User: A binder has to hold on to a protein surface where greasy side chains lie among charged and polar groups that water already satisfies. How does that play out on this NUDIX domain-containing protein from Bacillaceae?

The target sequence: MIKVKALGLLFRELEMLVEAYYGKHSKGFGSYYRPLGGNIEVGEHSKETVVREFEEELGIDVNVNQYITCLENRFQIGEEWSHEMIQLYTVSFSEAKYYEKETYSFLEHDAVAKWISIKDVVDGNIHCYPNGLGTVLKRMTTQDK

The starting minibinder, 63 residues long: KKEMTPEELRKAAPSSLGFQLLLLRAAKKNPSGKVLTPEEVEEAAEKMSKEEIEEIIEKLRQI

The predicted pose of the binder on its target:
């Protein structure tokens, strides 16, 4: 089955908001990160997915600003294929006050979101998923023509 | 310093990321603290200047 997801890229100056993980991942063991978001539900537009997931996870309203692209990830675990289509949007918190925290505790489970350097993601200095996100972020730093 | 119209701002936007930074900076100038959507950016244009756009572009060159 092909999984369909939507993620919100939320920026504070040269930082971006991500969920923090610690454990085993495709490139080793330790800290790794992902933007917030989740699975697209039946009947839901991917913009609505991003808003719903931020509300569920952080209890914070976001504006969906711009559609960026769809990342298509294909990989094998053993002989079984995994295949994901991931819609990427830029988002912003609805009020400036929500940007003032350094960490955000998730409402429904023991997880946190934090700010990480966009440059560290682009340069490959930290592990931020999904694969291809660093290339997308670098492209976003140049003027569209 | 001359303020840009909303249409001029959209056309001159430095990049997708640069536009997101402009929205947050506009919100910091708003006493309510409201962060506008792209569709609401017309109100934010009165708070932006070409100098601020150039500052954003320079910051993005560091990435």
């Amino acid at each position: 089955m092909i999984k369909v997801k939507a993620l919100g890229l939320l920026f504070r100056e040269l930082e971006m908001l991500v969920e923090a993980y610690y454990g085993k991942h495709s490139k080793g063991f330790g800290s790794y990160y992902r933007p917030l978001g989740g699975n697209i539900e039946v009947g839901e537009h991917s913009k609505e997915t991003v808003v719903r997931e931020f509300e569920e996870e952080l209890g914070i309203d976001v504006n969906v600003n711009q559609y960026i692209t769809c990342l298509e990830n294909r990989f094998q675990i053993g002989e079984e294929w995994s295949h994901e289509m991931i819609q990427l949007y830029t988002v912003s918190f609805s009020e400036a006050k929500y940007y003032e925290k350094e960490t955000y505790s998730f409402l429904e489970h023991d997880a946190v979101a934090k700010w990480i350097s966009i440059k560290d993601v682009v340069d490959g200095n930290i592990h931020c998923y999904p694969n291809g996100l660093g290339t997308v972020l670098k492209r976003m730093t140049t003027q569209d023509k | 310093k001359k303020e840009m119209t909303p249409e001029e701002l959209r056309k001159a936007a430095p990049s997708s990321l640069g536009f997101q930074l402009l929205l947050l900076r506009a919100a910091k100038k708003n006493p309510s603290g409201k962060v506008l959507t792209p569709e609401e950016v017309e109100e934010a244009a009165e708070k932006m200047s070409k100098e601020e756009i150039e500052e954003i572009i320079e910051k993005l060159r560091q990435i």

Model: The binder must bury nonpolar surface without leaving polar groups stranded. Every structure and every verdict on binding here comes from computation, with no experiment behind it. Each mutant is built on the running best, initially the starting design, which the prediction cannot place reliably on the target.

User: What do L17S and L60M do?

Model: The binder's Leu17 is in helix 2 and Leu60 in helix 4, neither with assignable contacts. The mutant comes out behind in the prediction. Its placement is also uncertain, so contacts cannot explain the loss.

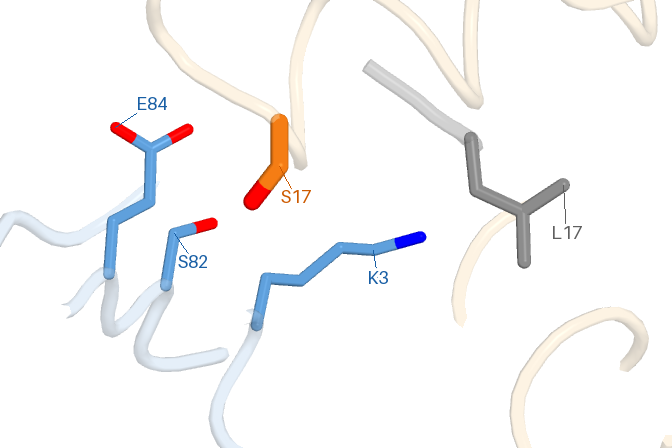
L17S near target Lys3, Ser82 and Glu84, with the old binder overlaid on the new pose, the old side chain gray, the new one orange and target residues blue. Only one of the repeated predictions is pictured each time, with dashes for its possible hydrogen bonds; the text goes by what most predictions agree on, which may be fewer bonds.

User: What about Q20A with L24Y?

Model: The binder's Gln20 and Leu24 lie a turn apart on helix 2, without known partners. Predicted binding is improved, and this becomes the running best. The binder now has a defined position, with Ala20 against target Phe11 and Tyr24 against target Arg12, Glu13 and Tyr99. The small methyl may let the helix approach while the ring covers a broad, partly polar patch, though neither change is tested alone.

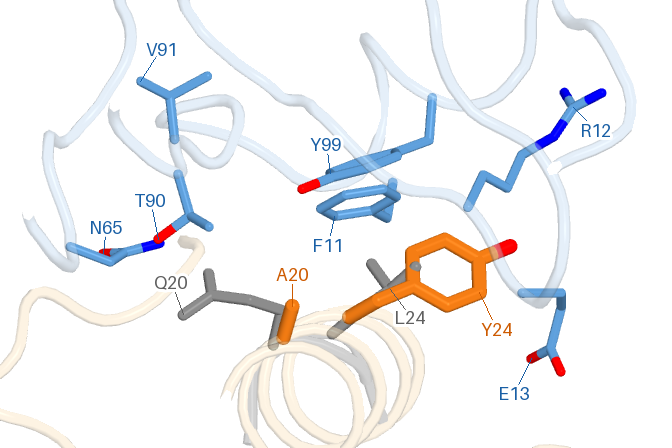
L24Y and Q20A with target residues including Phe11, Arg12, Glu13 and Tyr99.

User: And L21E with G33L?

Model: The binder's Leu21, on helix 2, rests against target Glu13, and its loop residue Gly33 shares a backbone hydrogen bond with target Ala96. The pair is predicted to weaken binding. Placement becomes uncertain again. Glutamate may repel the target's Glu13, or leucine may strain the loop.

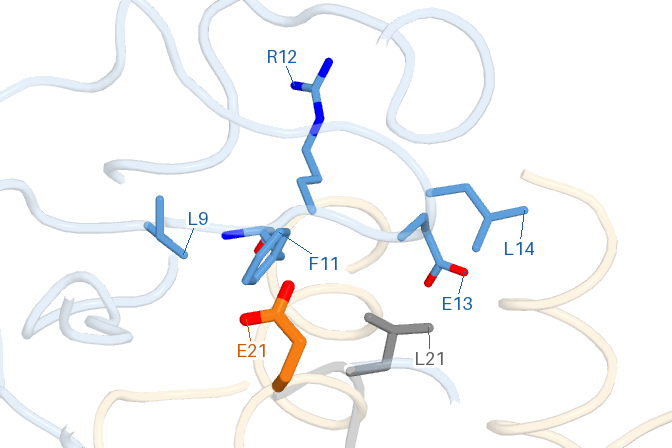
L21E overlaid on the earlier pose, near target Phe11, Arg12, Glu13 and Leu14.

User: How do L17Y, G33V and Q62W fare?

Model: The binder's Leu17 nestles against target Phe11, Ile118 and Met140, with a backbone hydrogen bond to Met140. Its Gly33 bonds to target Ala96, and Gln62, on helix 4, grazes target Lys119. This mutant is expected to be a much weaker binder. No reliable arrangement emerges. Tyrosine may be too bulky for the leucine's niche, but the other changes could contribute.

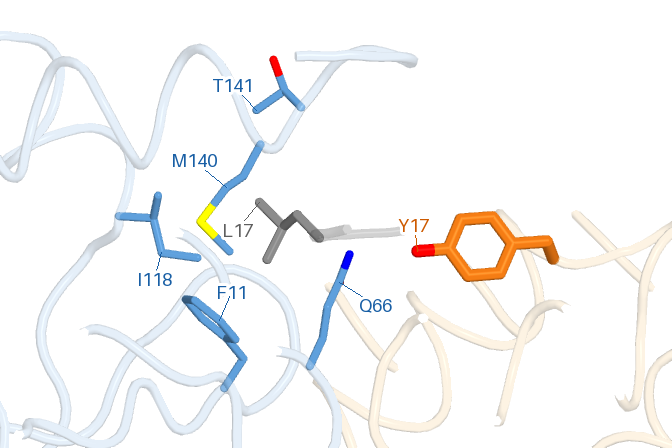
L17Y overlaid on the earlier pose, among target Phe11, Ile118, Met140 and Thr141.

User: What happens with P14L and S16P?

Model: The binder's Pro14, in helix 1, touches target Gln143. Its Ser16, at the start of helix 2, hydrogen-bonds to target Gln66 and touches Met140. The mutant comes out far ahead in the prediction, and both changes are kept.

The binder's Leu14 makes a backbone hydrogen bond to target Gln143, and Pro16 lies against target Ile68 and Met140. Its Ser15 gains a hydrogen bond to the backbone of target Thr141, while Phe19 and Leu23 reach target Asn65 and Ser92, respectively. Some contact with target Glu13 and Leu14 is lost. Proline suits a helix's first turn, so relocating it may shape this junction to fit the target.

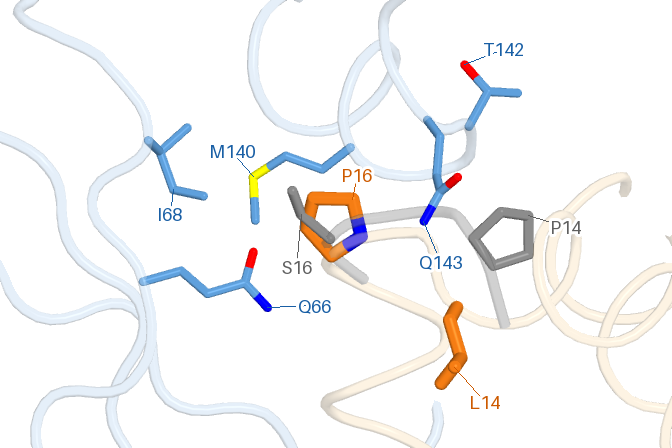
S16P and P14L with target Gln66, Ile68, Met140 and Gln143.

User: What about L21A and P38L?

Model: The binder's Leu21 now only brushes target Glu13 and Leu14, and Pro38, in helix 3, skims target Asn65. Predicted binding is reduced. Ala21 stays marginal, Leu38 meets target Gln66, and the binder's Lys59 regains target Leu14, but its Phe19 loses target Asn65. These mixed shifts offer no clear cause.

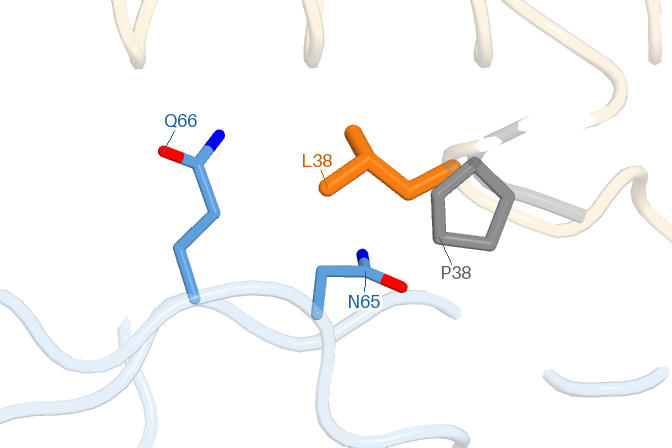
P38L beside target Asn65 and Gln66.

User: And F19S, Y24V and V35E?

Model: The binder's Phe19 touches target Asn65, and Tyr24 covers target Arg12, Glu13 and Tyr99. Its loop residue Val35 lies along target Phe93 through Ala96, sharing a backbone hydrogen bond with Ser94. The mutant scores far below the running best. Ser19 has no lasting partner, Val24 keeps only target Tyr99, and Glu35 shifts to target Asn63. Losing packing at several places probably accounts for the drop.

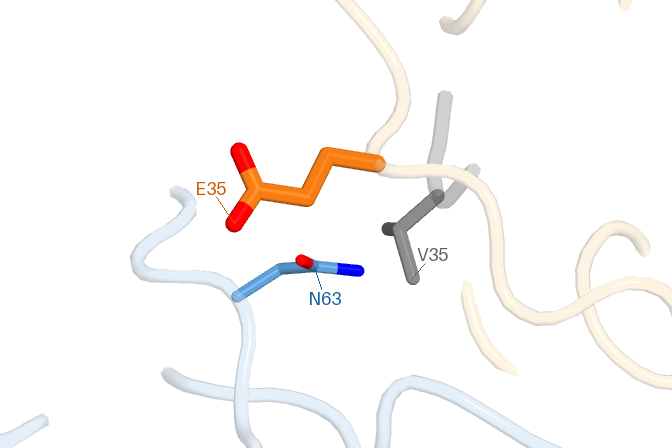
V35E near target Asn63, with the old binder overlaid on the new pose.

User: What if the changes are Y24R and V35L?

Model: The binder's Tyr24 and Val35 start with those same contacts. This pair is predicted to weaken binding greatly. Arg24 retains only target Tyr99, while Leu35 touches target Asn63 and Ser94 without the backbone bond. The binder's Ala27 loses target Ala96 and Tyr99, and its Pro31 loses a backbone bond to target Lys97. The loop seems to be displaced, so its fit may depend on shape as well as greasiness.

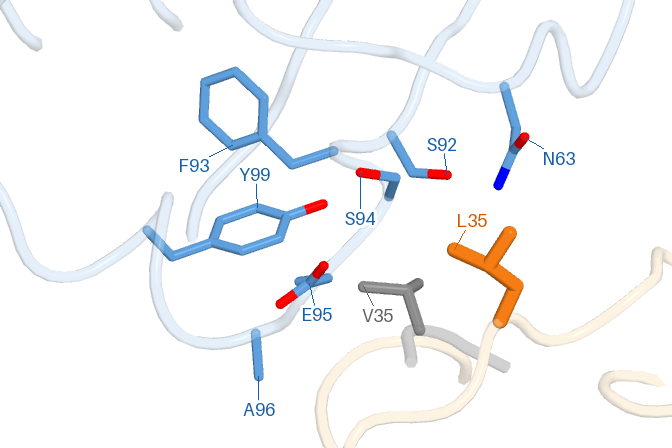
V35L with target Asn63, Ser92 through Ala96, and Tyr99.

User: How about S15L, A27V and L60V?

Model: The binder's Ser15, just before helix 2, hydrogen-bonds to the backbone of target Met140 and Thr141. Its Ala27 sits against target Ala96 and Tyr99, and Leu60 grazes target Thr141. The mutant comes out behind in the prediction. Leu15 touches target Gln143 instead, Val27 keeps alanine's partners, and Val60 meets target Thr141, while the binder's Pro31 loses its bond. The missing serine hydroxyl is a plausible cause, since leucine cannot replace its hydrogen bonds.

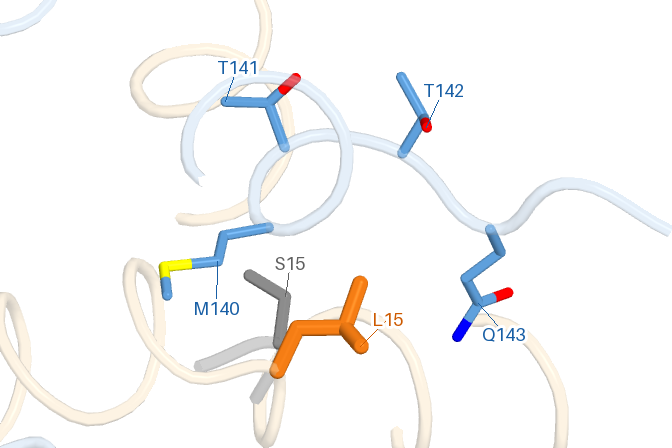
S15L beside target Met140 through Gln143.

User: What do L23R, N30G and I63L do?

Model: The binder's Leu23 touches target Ser92, and its loop residue Asn30 brushes target Ala96. Its terminal Ile63 fits among target Leu14, Ile118, Val122 and Thr141, with a backbone hydrogen bond to Lys138. Predicted binding is sharply reduced. Arg23 adds a hydrogen bond to target Asn65, Gly30 has no stable partner, and Leu63 trades target Val122 for Lys119. The binder's Ala27, Pro31 and Val35 all lose contacts, which may mean that glycine loosens the loop.

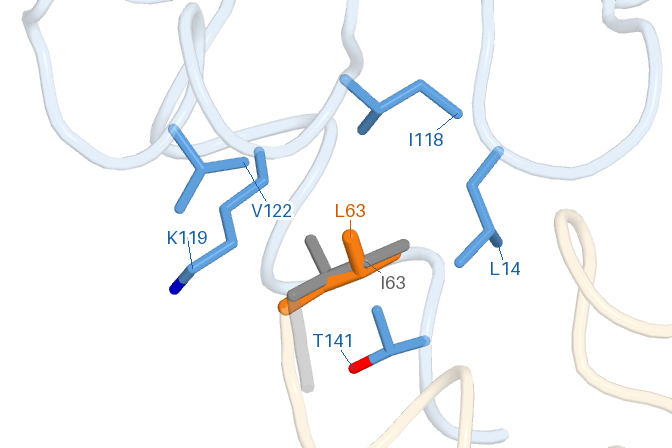
I63L among target Leu14, Ile118, Lys119, Val122 and Thr141.

User: And L17R with L60V?

Model: The binder's Leu17 lies against target Phe11, Met140 and Thr141, while Leu60 scarcely reaches that threonine. The mutant is expected to be a far weaker binder and can no longer be placed reliably. The earlier mutant containing L60V keeps its placement, so a charge in Leu17's nonpolar niche is the likelier cause.

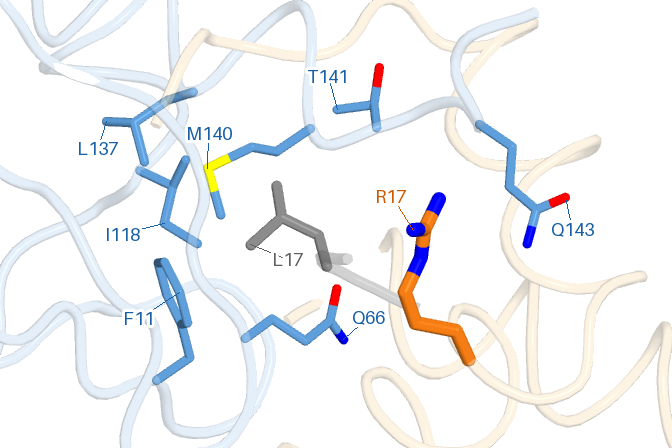
L17R overlaid on the earlier pose, near target Phe11, Ile118, Leu137 and Met140.

User: What about A20L, K59T and L60I?

Model: The binder's Ala20 rests on target Phe11. On helix 4, Lys59 skims target Glu13 and Leu14, and Leu60 skims target Thr141. The mutant scores below the running best. Leu20 adds target Thr90, while Thr59 and Ile60 settle against target Leu14 and Thr141, respectively. However, the binder's Pro16 loses target Ile68 and its Leu17 loses packing with target Met140, so extra bulk at position 20 may lever the helix outward.

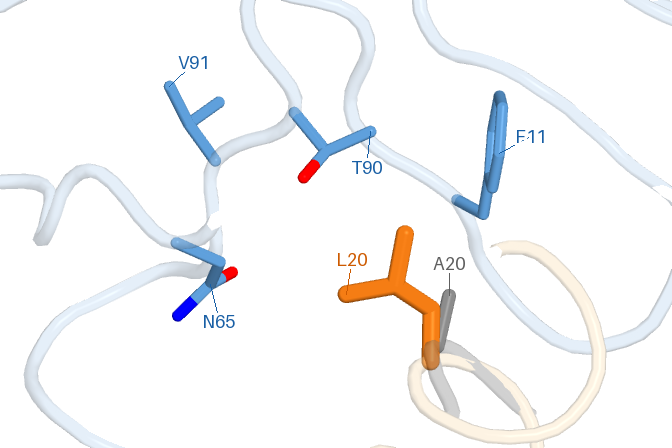
A20L with target Phe11, Asn65, Thr90 and Val91.

User: How do F19I, L23M and P38L fare?

Model: The binder's Phe19 and Leu23, on helix 2, touch target Asn65 and Ser92, respectively, and Pro38 grazes that asparagine. The combination is predicted to strengthen binding and becomes the running best. Ile19 only brushes target Gln66, Met23 takes over target Asn65, and Leu38 lies against target Gln66. The binder's Lys59 also regains target Leu14. Flexible methionine may suit this polar edge, but no change is isolated, and P38L also appears in a losing mutant.

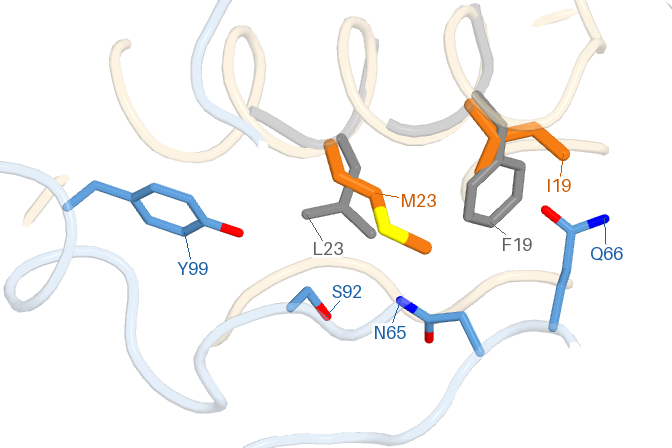
L23M and F19I with target Asn65, Gln66, Ser92 and Tyr99.

User: What happens with K1L, L21I and I56V?

Model: The binder's terminal Lys1 and helix 4 residue Ile56 have no lasting target contact, and Leu21 grazes target Glu13. Predicted binding is essentially unchanged. Leu1 and Val56 stay uninvolved, while Ile21 sits more snugly on that glutamate. This and a few gains elsewhere apparently add little.

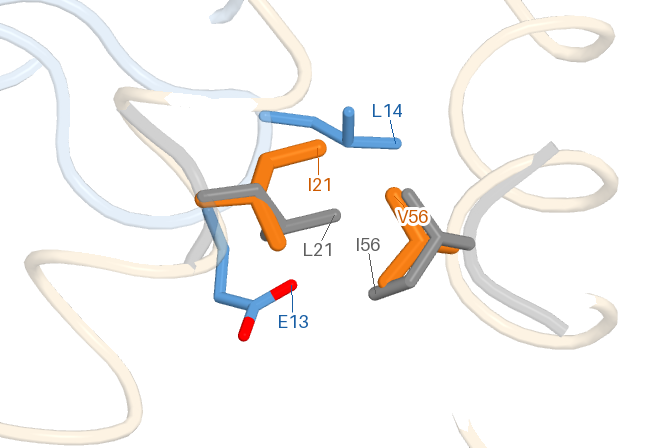
L21I and I56V, shown with target Glu13 and Leu14.

User: And Y24G, G33V and V35N?

Model: The binder's Tyr24 covers target Arg12, Glu13 and Tyr99, while Gly33 and Val35 hold the target's Phe93 to Ala96 stretch. The mutant comes out far behind in the prediction. Gly24 hardly reaches target Tyr99. Val33 and Asn35 keep their backbone bonds, but the packing at position 35 disappears, suggesting that those bonds cannot make up for lost side-chain fit.

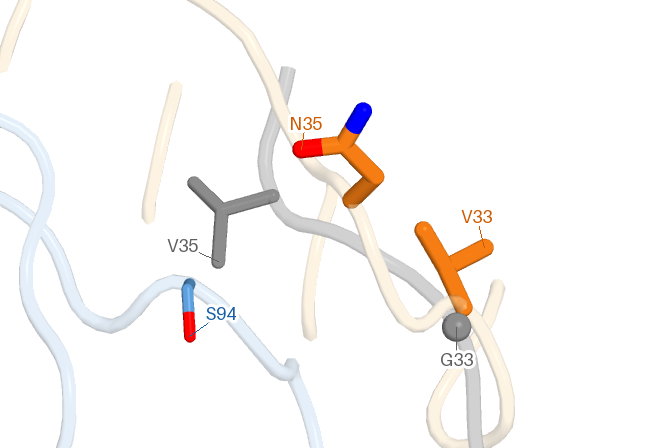
V35N and G33V near target Ser94, with the old binder overlaid on the new pose.

User: What about L21I with I57V?

Model: The binder's Leu21 brushes target Glu13, and Ile57, in helix 4, has no consistent target partner. The mutant scores about level with the running best. Ile21 again meets target Glu13 and Val57 stays off the interface, so both conservative changes seem tolerated.

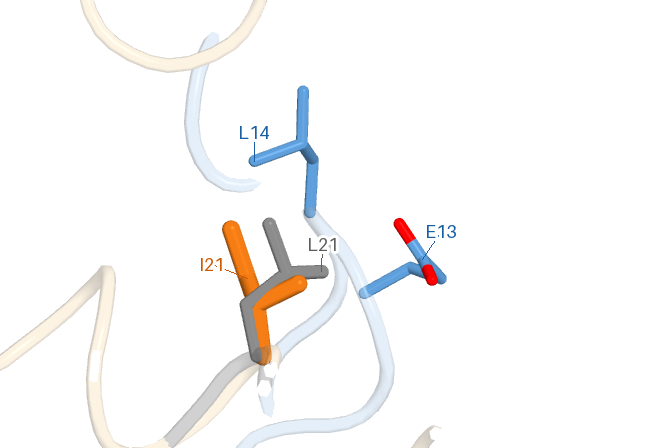
L21I beside target Glu13 and Leu14.

User: And E3G with E54R?

Model: Neither the binder's Glu3, near its N terminus, nor Glu54, in helix 4, holds on to the target. Predicted binding stays about the same. The replacements make no lasting contact either, which probably explains why the shift in charge matters so little.

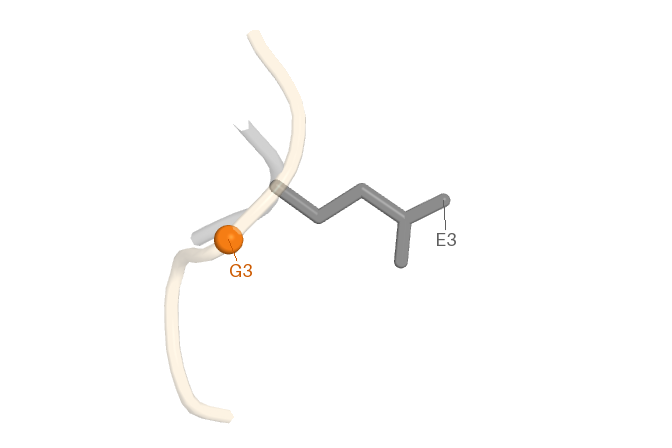
E3G, with no target residue close enough to draw.

User: Which design is best overall, and what does this target want?

Model: The best carries P14L, S16P, F19I, Q20A, L23M, L24Y and P38L, and is expected to be a far stronger binder than the start, with a confidently predicted interface.

Its sequence: KKEMTPEELRKAALSPLGIALLMYRAAKKNPSGKVLTLEEVEEAAEKMSKEEIEEIIEKLRQI

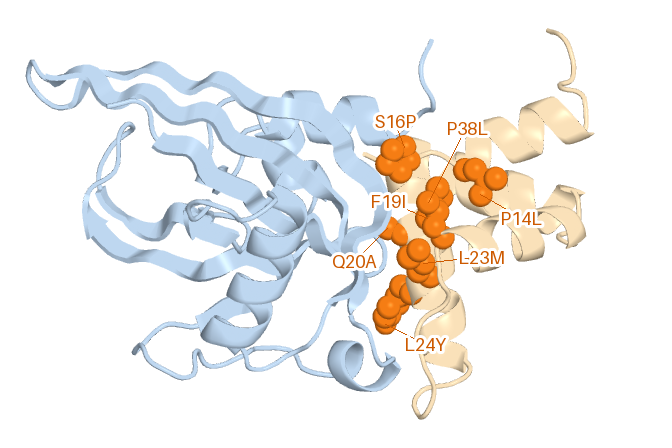
The whole final complex, with the target pale blue, the binder pale orange and side chains that differ from the start as orange spheres.

The predictions favor a closely fitted helix 2. At its start, the binder's Ser15 offers a hydroxyl to the target backbone, Pro16 meets target Ile68 and Met140, and nonpolar Leu17 fits against target Phe11, Met140 and Thr141. Further along, they favor small alanines at binder positions 20 and 27, and aromatic Tyr24 across target Arg12, Glu13 and Tyr99.

Beyond that helix, the binder's Pro31, Gly33 and Val35 pair with the target backbone, with compact valine also supplying packing. Its Met23 and Leu38 cover target Asn65 and Gln66, and Ile63 occupies the greasy patch around target Leu14, Ile118 and Val122.

The predictions disfavor polar or bulky replacements for the binder's Leu17, larger residues at 20, an acid at 21, and the loss of Ser15, Tyr24 or Val35. Each of these preferences is inferred from changes made in combination.